Side-chain preferences of a nanobody modelled against an anti-sigma factor antagonist

The target is an anti-sigma factor antagonist from Deinococcus.

Target sequence: MNRPPVDLNIEQRGTDAARSIHLSGRLDAHQVPAFLGAAQPLAPHTTLDLAGVTFMDSSGLAALVKLVRSAREQAASVEIVNVQDAVRLAMEITGLYAVLPIRTA

Starting nanobody, numbered sequentially along the chain: QVQLVESGGGSVQAGGSLRLSCAASGSTLSNYLVGWFRQAPGKEREGVAALNAVDGKTYYANSVKGRFTVSLDNAKNTVYLQMNSLKPEDTALYYCAAIPVKNLLKVFLGEFDYWGQGTQVTVSA

Modelled complex:
């Protein structure tokens, strides 16, 4: 009865029209299904707050891209805020920083 | 096939400088993204800097911005990491890694294709 450690906490706030999703921990391949399950179906306006995300691998990055693409297909908006340095670096290196809707302070 | 060999590590006092080299063989780096990573004992490996050899863009972790510079010498097929104003916190095993730039959008499926074996940097107070 050994469960993998849960390295991602997901908190949601707001309304049916404007939702914020606060992540903390690791967004990796193991955590992606929980992330997408919590984020979908998308609200018309969604803010992804990554202030607590200390690690993200290629699966986590792919999940963000898929969610943003889904929002565009539905004429919804997604903003990504509070990206920490290690995640920012990975996004910049892969070219995703420029194409993701990241809002800086 | 690309083989990467790091060199230039060593011991230095805080405030000092070192230049790491990542010499590549088997293929030119001109179509690659080359990244520098580091790992201190008991810590996860972290990205430090990267250079896209196709467009010349460079990328840095915030902890090293203004102190480290990555560059490419195409004639020598070698990427350098110039490390200035070194701090004890920079002590780590430093690796270079390379991936073809055409594969950057696929990096989410894996990791860099080629890795060096690492060179030790030790910064004493």
């Amino acid at each position: 009865m050994n469960r993998p450690p849960v390295d991602l906490n997901i908190e949601q706030r707001g309304t049916d029209a404007a939702r914020s999703i606060h992540l903390s921990g690791r967004l990796d391949a193991h955590q992606v299904p929980a992330f997408l399950g919590a984020a979908q179906p998308l609200a018309p306006h969604t803010t992804l707050d990554l202030a607590g995300v200390t690690f993200m691998d290629s699966s986590g990055l792919a999940a963000l891209v898929k969610l943003v693409r889904s929002a565009r297909e539905q004429a919804a908006s997604v903003e990504i805020v509070n990206v920490q340095d290690a995640v920012r670096l990975a996004m910049e290196i892969t070219g995703l920083y420029a194409v993701l809707p990241i809002r800086t302070a | 096939q690309v083989q990467l060999v790091e060199s230039g590590g060593g011991s230095v006092q805080a405030g000092g400088s070192l230049r790491l080299s990542c010499a590549a063989s088997g293929s030119t780096l001109s179509n690659y993204l080359v990244g520098w990573f580091r790992q201190a004992p008991g810590k996860e490996r972290e990205g430090v800097a990267a250079l896209n050899a196709v467009d010349g863009k460079t990328y840095y972790a915030n902890s090293v911005k203004g102190r480290f510079t990555v560059s490419l010498d195409n004639a020598k097929n070698t990427v350098y990491l110039q490390m200035n104003s070194l701090k004890p916190e920079d002590t780590a095993l430093y690796y270079c890694a390379a991936i073809p730039v055409k594969n950057l959008l696929k990096v989410f499926l894996g990791e860099f294709d080629y890795w060096g074996q690492g060179t030790q940097v030790t910064v004493s107070a």

All structures and outcomes described here are computed predictions, and none is a laboratory measurement.

The first variant of the binder, Tyr59Met/Leu104Tyr, scores far below the starting design. In that design, Tyr59 of CDR2 rests against target Glu92 and Ile93, while Leu104 of CDR3 only grazes target Ile93 and Thr94. The mutations remove an aromatic ring from one site and add one to the other, but the variant cannot be placed reliably on the target, and either change could be responsible.

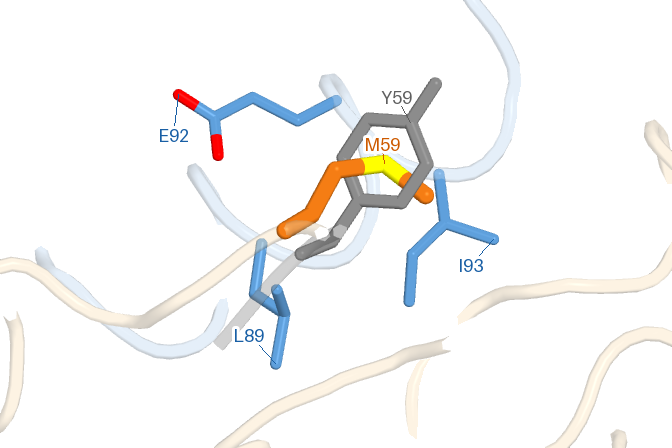
Tyr59Met beside target Leu89, Glu92 and Ile93, with the old side chain in gray, the new one in orange and target residues in blue. Each close-up shows one of several predicted models, with close polar atoms joined by dashes; the text follows the consensus of the predictions, so the two can differ.

Leu33Arg/Leu109Val is predicted to impair binding. Leu33 of CDR1 originally meets target Ile93, and Leu109 has a backbone hydrogen bond with target Ser58. No dependable arrangement emerges for the variant, although a charged arginine would plausibly be a poor neighbour for a nonpolar isoleucine.

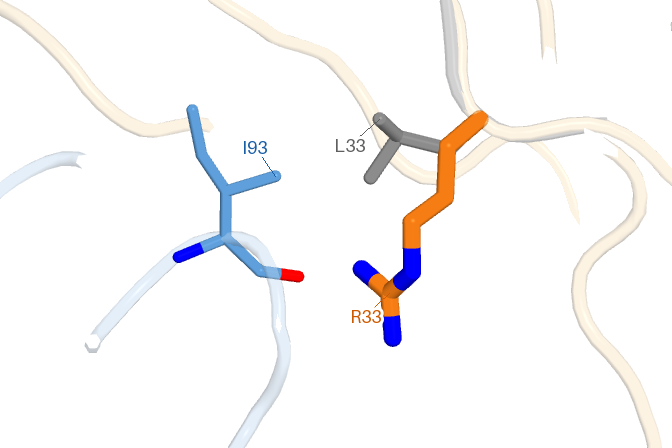
Leu33Arg near target Ile93, with the variant superimposed on the earlier pose.

With Tyr59Ser/Leu104Phe/Phe108Leu, predicted affinity decreases sharply. The starting Phe108 lies against target Ser58 and Ala62 and forms backbone hydrogen bonds with target Ser58 and Ser59. Two contacting rings are removed while position 104 grows, and with the new geometry uncertain, their effects cannot be separated.

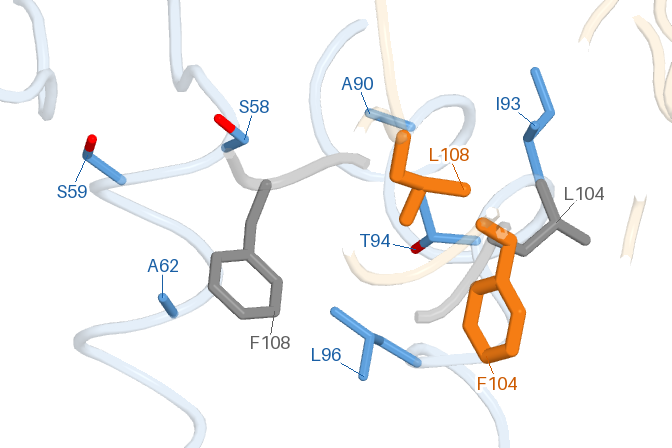
Phe108Leu and Leu104Phe overlaid on the earlier pose, near target Ser58, Ala62, Ile93 and Thr94.

The single mutation Leu33Trp scores far below the running best, which is still the starting design. Tryptophan is also hydrophobic, so its bulk may be the difficulty in the space leucine occupies beside target Ile93. The modelled complex is too uncertain to confirm a clash.

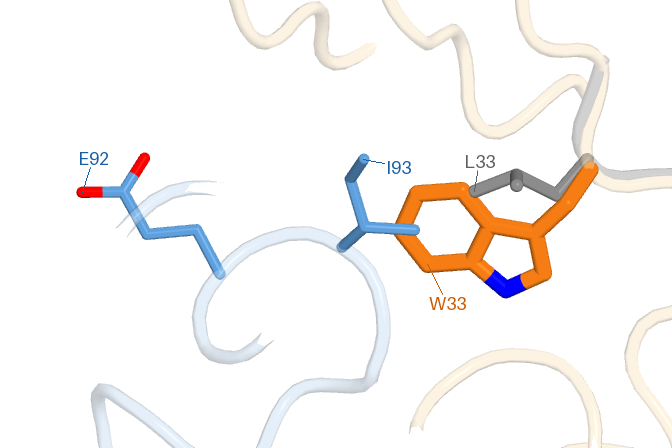
Leu33Trp overlaid on the earlier pose, beside target Glu92 and Ile93.

Predicted affinity decreases for Leu33Ile/Tyr59Ala/Phe108Gln, which also lacks a well-defined binding mode. Isoleucine moves the side-chain branch beside target Ile93, alanine removes the ring that covers target Glu92 and Ile93, and glutamine makes position 108 polar. Any of these could loosen the fit.

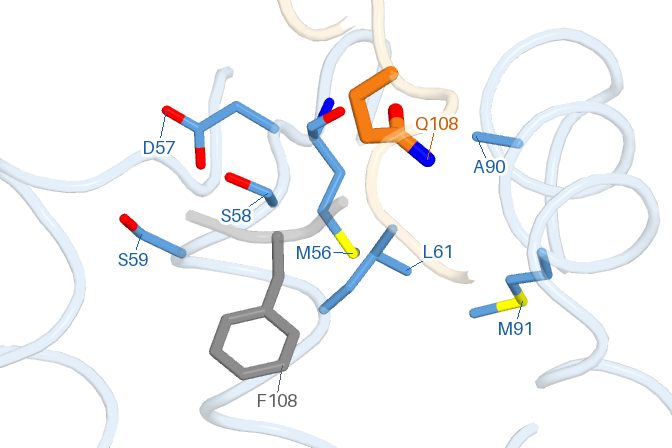
Phe108Gln superimposed on the earlier pose, among target Met56, Asp57, Ser58 and Leu61.

Leu33Phe/Phe108Trp is predicted to impair binding severely. Both side chains grow, one beside target Ile93 and the other beside target Ser58 and Ala62. Crowding is a reasonable inference, though there is no trustworthy structure from which to read the new contacts.

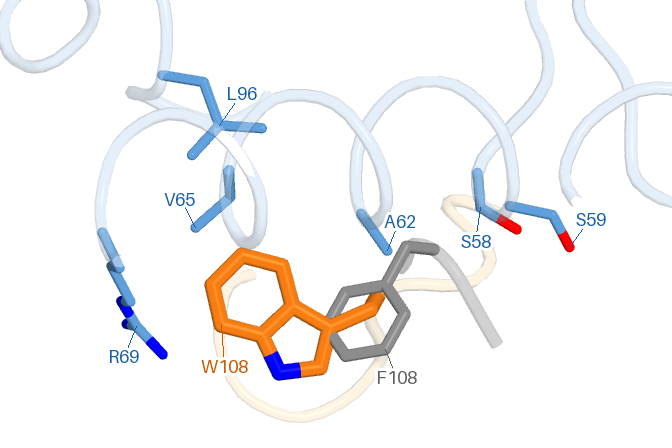
Phe108Trp overlaid on the earlier pose, near target Ser58, Ala62, Val65 and Leu96.

Leu33Ala alone causes a large decrease in predicted affinity and leaves the binder's placement unresolved. A methyl group is probably too short to replace leucine against target Ile93. Taken with the tryptophan result, this suggests that position 33 accepts only a narrow range of sizes.

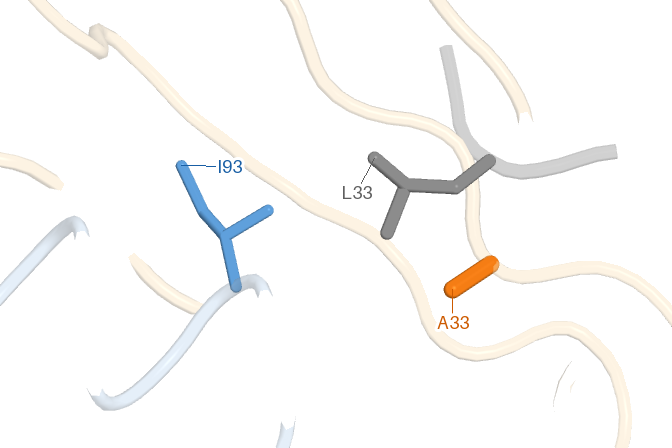
Leu33Ala next to target Ile93.

The triple variant Leu33Tyr/Tyr59Phe/Leu109Phe scores far below the running best. It puts rings in place of the leucines near target Ile93 and Ser58 and removes the hydroxyl of Tyr59. The loss agrees with the other aromatic substitutions at position 33, but no reliable contacts are available to explain it.

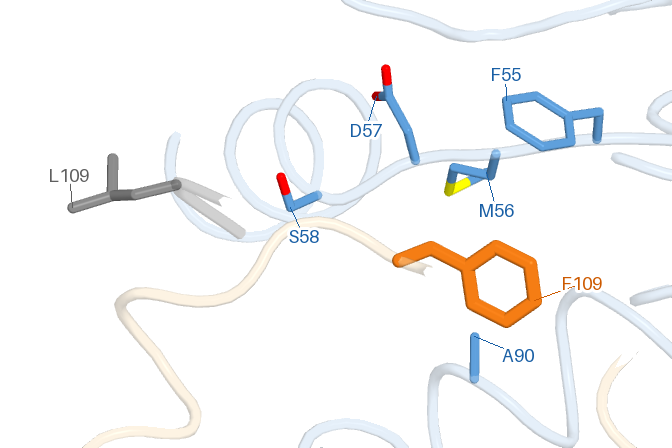
Leu109Phe superimposed on the earlier pose, near target Phe55, Met56, Asp57 and Ser58.

On its own, Phe108Leu scores about level with the running best. Leucine keeps the contact with target Ser58, gives up target Ala62 and the backbone hydrogen bonds, and reaches target Leu61, Ala90 and Thr94. Binder Leu105 also gains target Thr94, and binder Leu109 gains target Asp57. The exchange appears even, and the mutation is not kept. Its neutrality suggests that the earlier loss with Tyr59Ser/Leu104Phe/Phe108Leu involves at least one of the other two mutations.

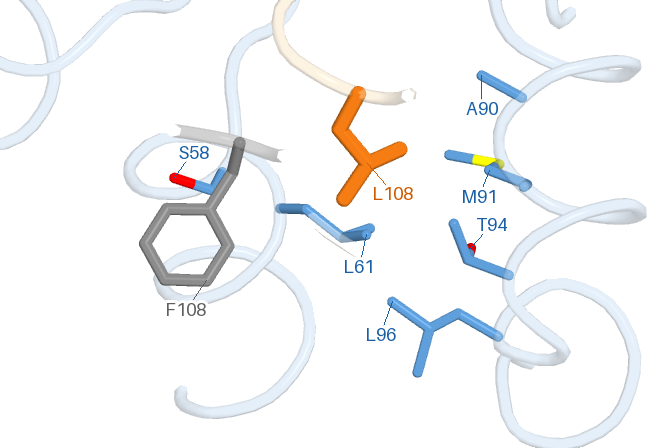
Phe108Leu among target Ser58, Leu61, Ala90 and Thr94, with the old binder superimposed on the new pose.

Leu104Phe/Phe108Trp/Gly110Arg is predicted to impair binding. Phe104 now sits firmly against target Ile93 and Thr94, Trp108 shifts to target Val65 and Leu96, and binder Leu109 picks up target Leu61. Arg110, like the glycine, only brushes target Ser58. The new hydrophobic contacts apparently fail to offset other costs, perhaps the lost hydrogen bonds at position 108 or the added charge.

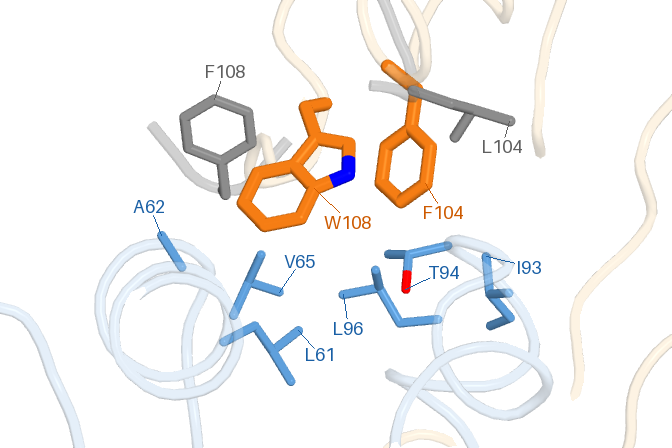
Phe108Trp and Leu104Phe near target Val65, Ile93, Thr94 and Leu96, with the old binder overlaid on the new pose.

Phe108Thr/Gly110Asp leaves predicted affinity essentially unchanged and is not carried forward. Thr108 contacts target Asp57 in place of the phenylalanine's partners, and position 110 trades a marginal contact with target Ser58 for one with target Phe55. In this background, an aromatic ring at position 108 again seems dispensable.

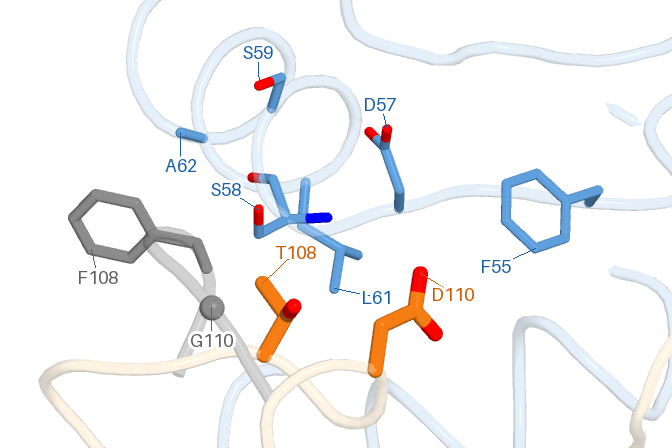
Phe108Thr and Gly110Asp beside target Phe55, Asp57, Ser58 and Ala62.

Pro100Gly is predicted to improve binding and becomes the running best. Neither proline nor glycine at this CDR3 position makes a persistent contact with the target. The gains appear further along the loop, where Leu105 meets target Thr94, Val107 meets target Ala90 and Phe108 meets target Met56. Proline restricts the backbone and glycine frees it, so the mutation may let the loop settle more closely onto the target.

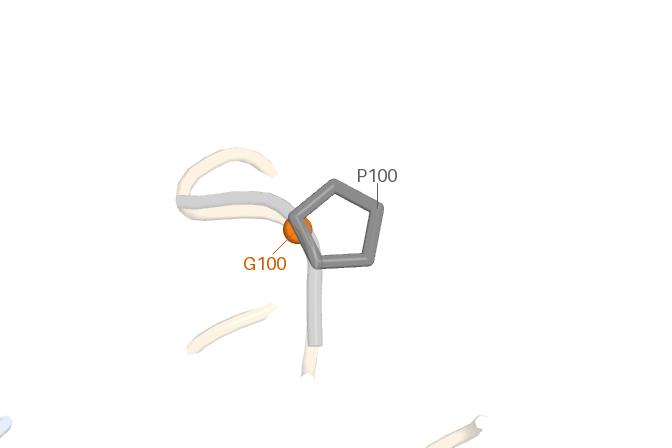
Pro100Gly with the old binder overlaid on the new pose and no target residue near enough to be drawn.

Added to the Gly100 design, Tyr59Ile/Leu105Trp decreases predicted affinity steeply. It replaces the flat ring against target Glu92 and Ile93 with a branched chain and puts a much larger residue at the new contact with target Thr94. Either could disturb the interface, and the variant finds no convincing orientation.

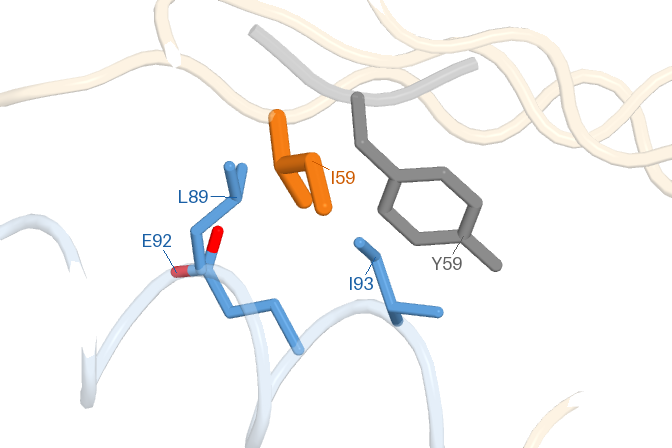
Tyr59Ile beside target Leu89, Glu92 and Ile93.

Lys102Glu/Leu109Gly/Glu111Asp scores far above the running best, and all three mutations are carried forward. Where Leu109 leaned on target Asp57, Gly109 forms a hydrogen bond between its own backbone and that of target Met56. Removing the side chain may let the two main chains approach each other. Positions 102 and 111 have no lasting target contact before or after, but the charge reversal and the shorter acid could influence electrostatics or loop shape, so the gain belongs to the set.

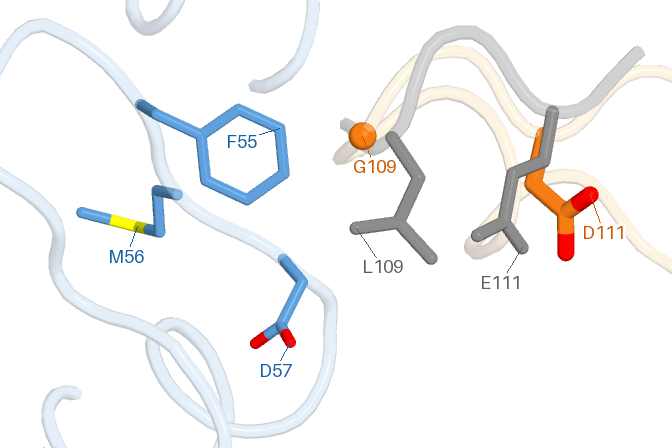
Leu109Gly and Glu111Asp shown with target Phe55, Met56 and Asp57.

Leu33Ala, repeated in this new background, is predicted to impair binding greatly. This time the contacts can be read, and alanine scarcely reaches target Ile93, against which leucine was seated. Binder Leu104 gains a contact with that isoleucine while binder Val107 loses one. The rearrangement does not seem to make up for the missing carbons at position 33.

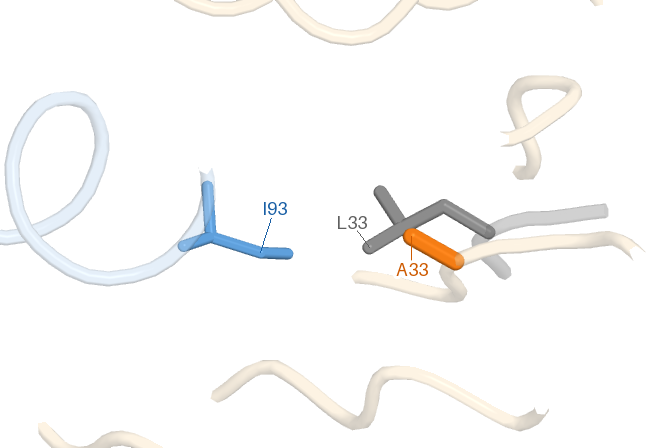
Leu33Ala and the neighbouring target Ile93.

Tyr59Arg scores far below the running best. Arginine might be expected to pair with target Glu92, but no credible complex is obtained. The result suggests that the broad surface tyrosine presents to target Glu92 and Ile93 matters more than a complementary charge.

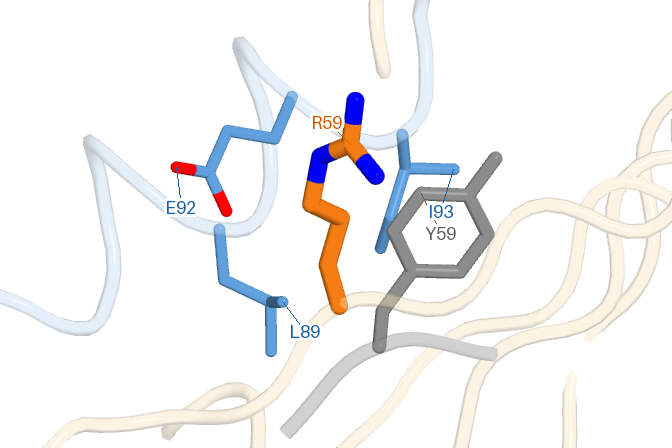
Tyr59Arg near target Leu89, Glu92 and Ile93.

A large decrease in predicted affinity follows Tyr59Asp/Leu105Val. Aspartate removes the ring and could bring a negative charge close to target Glu92, while valine shortens the side chain that reaches target Thr94. Both explanations are tentative because the binder's position is poorly determined.

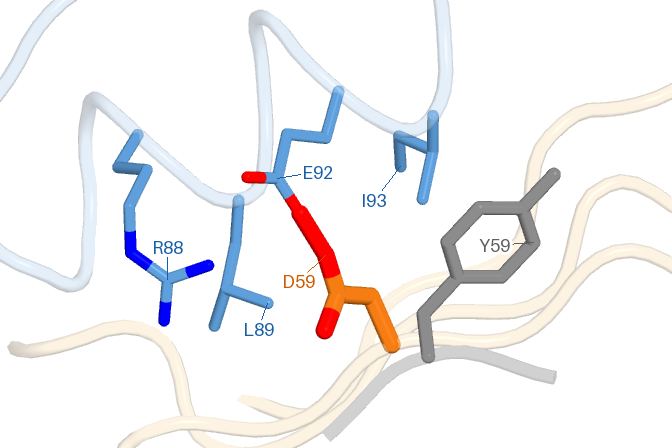
Tyr59Asp shown with target Arg88, Leu89, Glu92 and Ile93.

With Leu104Ile/Phe108Met, predicted affinity increases, and the pair is retained. Ile104 turns a glancing contact with target Ile93 into close packing. Met108 keeps the partners that phenylalanine has by this stage, namely target Met56, Asp57, Leu61, Ala90, Met91 and Thr94, and adds target Ser58. A flexible methionine may follow this largely nonpolar surface better than a rigid ring, although neither mutation is tested alone. The improvement comes despite the loss of the hydrogen bond between Gly109 and target Met56.

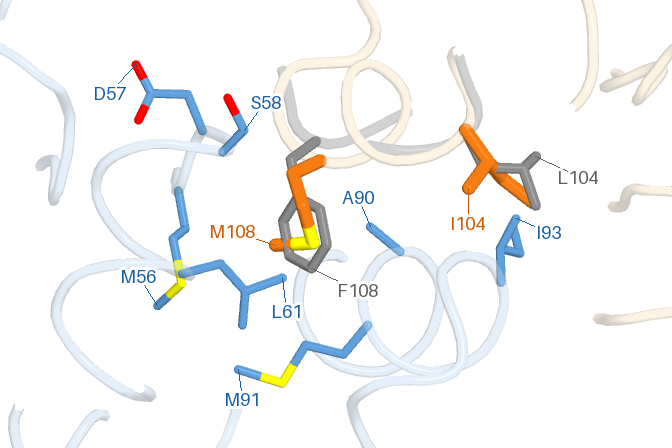
Phe108Met and Leu104Ile among target Met56, Ser58, Leu61, Met91 and Ile93.

Tyr59Phe/Met108Leu scores far below this new running best. Phe59 still lies against target Glu92 and Ile93, whereas Leu108 loses target Met56 and Met91 and keeps methionine's other partners. The shorter reach of leucine could matter now, even though it was a neutral replacement for phenylalanine in the starting design. The missing tyrosine hydroxyl could also contribute in a way the contacts do not reveal.

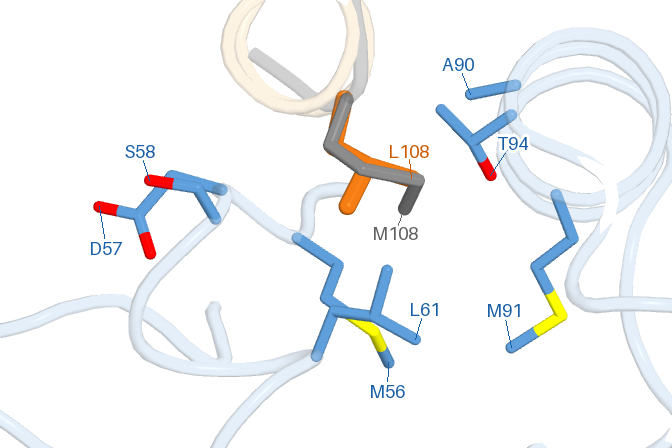
Met108Leu among target Met56, Leu61, Ala90, Met91 and Thr94.

The best design overall carries Pro100Gly/Lys102Glu/Leu104Ile/Phe108Met/Leu109Gly/Glu111Asp, all in CDR3. It scores far above the starting design, and its interface is predicted with confidence.

Final sequence: QVQLVESGGGSVQAGGSLRLSCAASGSTLSNYLVGWFRQAPGKEREGVAALNAVDGKTYYANSVKGRFTVSLDNAKNTVYLQMNSLKPEDTALYYCAAIGVENILKVMGGDFDYWGQGTQVTVSA

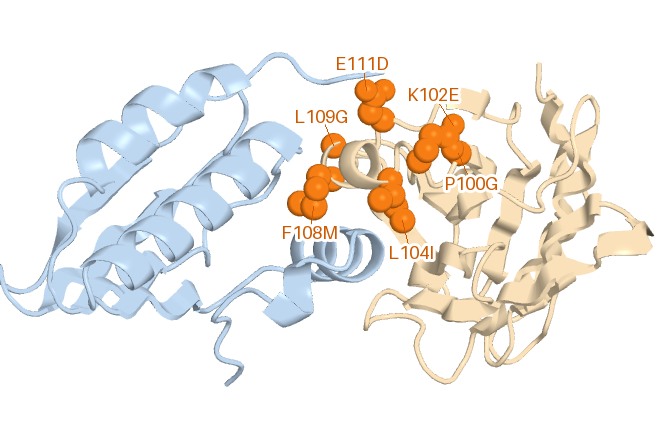
The whole final complex, with the target in pale blue, the binder in pale orange and the side chains that differ from the start as orange spheres.

The predictions favour a binder that surrounds target Ile93, on a helix, with closely fitting nonpolar surfaces. Binder Leu33, Ala50, Tyr59, Ile104 and Val107 all converge there, and Leu105 covers the adjacent target Thr94. Position 33 appears to need a medium-sized aliphatic side chain, since alanine and tryptophan each sharply reduce predicted affinity. Position 59 is best left as tyrosine: every variant that changes it scores lower, although only arginine is tested alone. In the framework, Tyr60 and Asn62 form hydrogen bonds with target Arg88 and Asp85, respectively, but neither position is varied.

The other main contact is made by binder position 108, which spans the target loop at Met56 and Asp57 and the neighbouring helical residues. This position tolerates smaller residues in the starting design, but the best predicted fit has a long, flexible methionine there, together with isoleucine at 104. The predictions also favour glycine at 100, and glycine at 109 in combination with Glu102 and Asp111, possibly because a more pliant CDR3 seats its hydrophobic residues better. They weigh against shrinking or enlarging Leu33, replacing Tyr59 and adding aromatic bulk to CDR3, which appears only alongside other mutations but always in variants that score below the running best.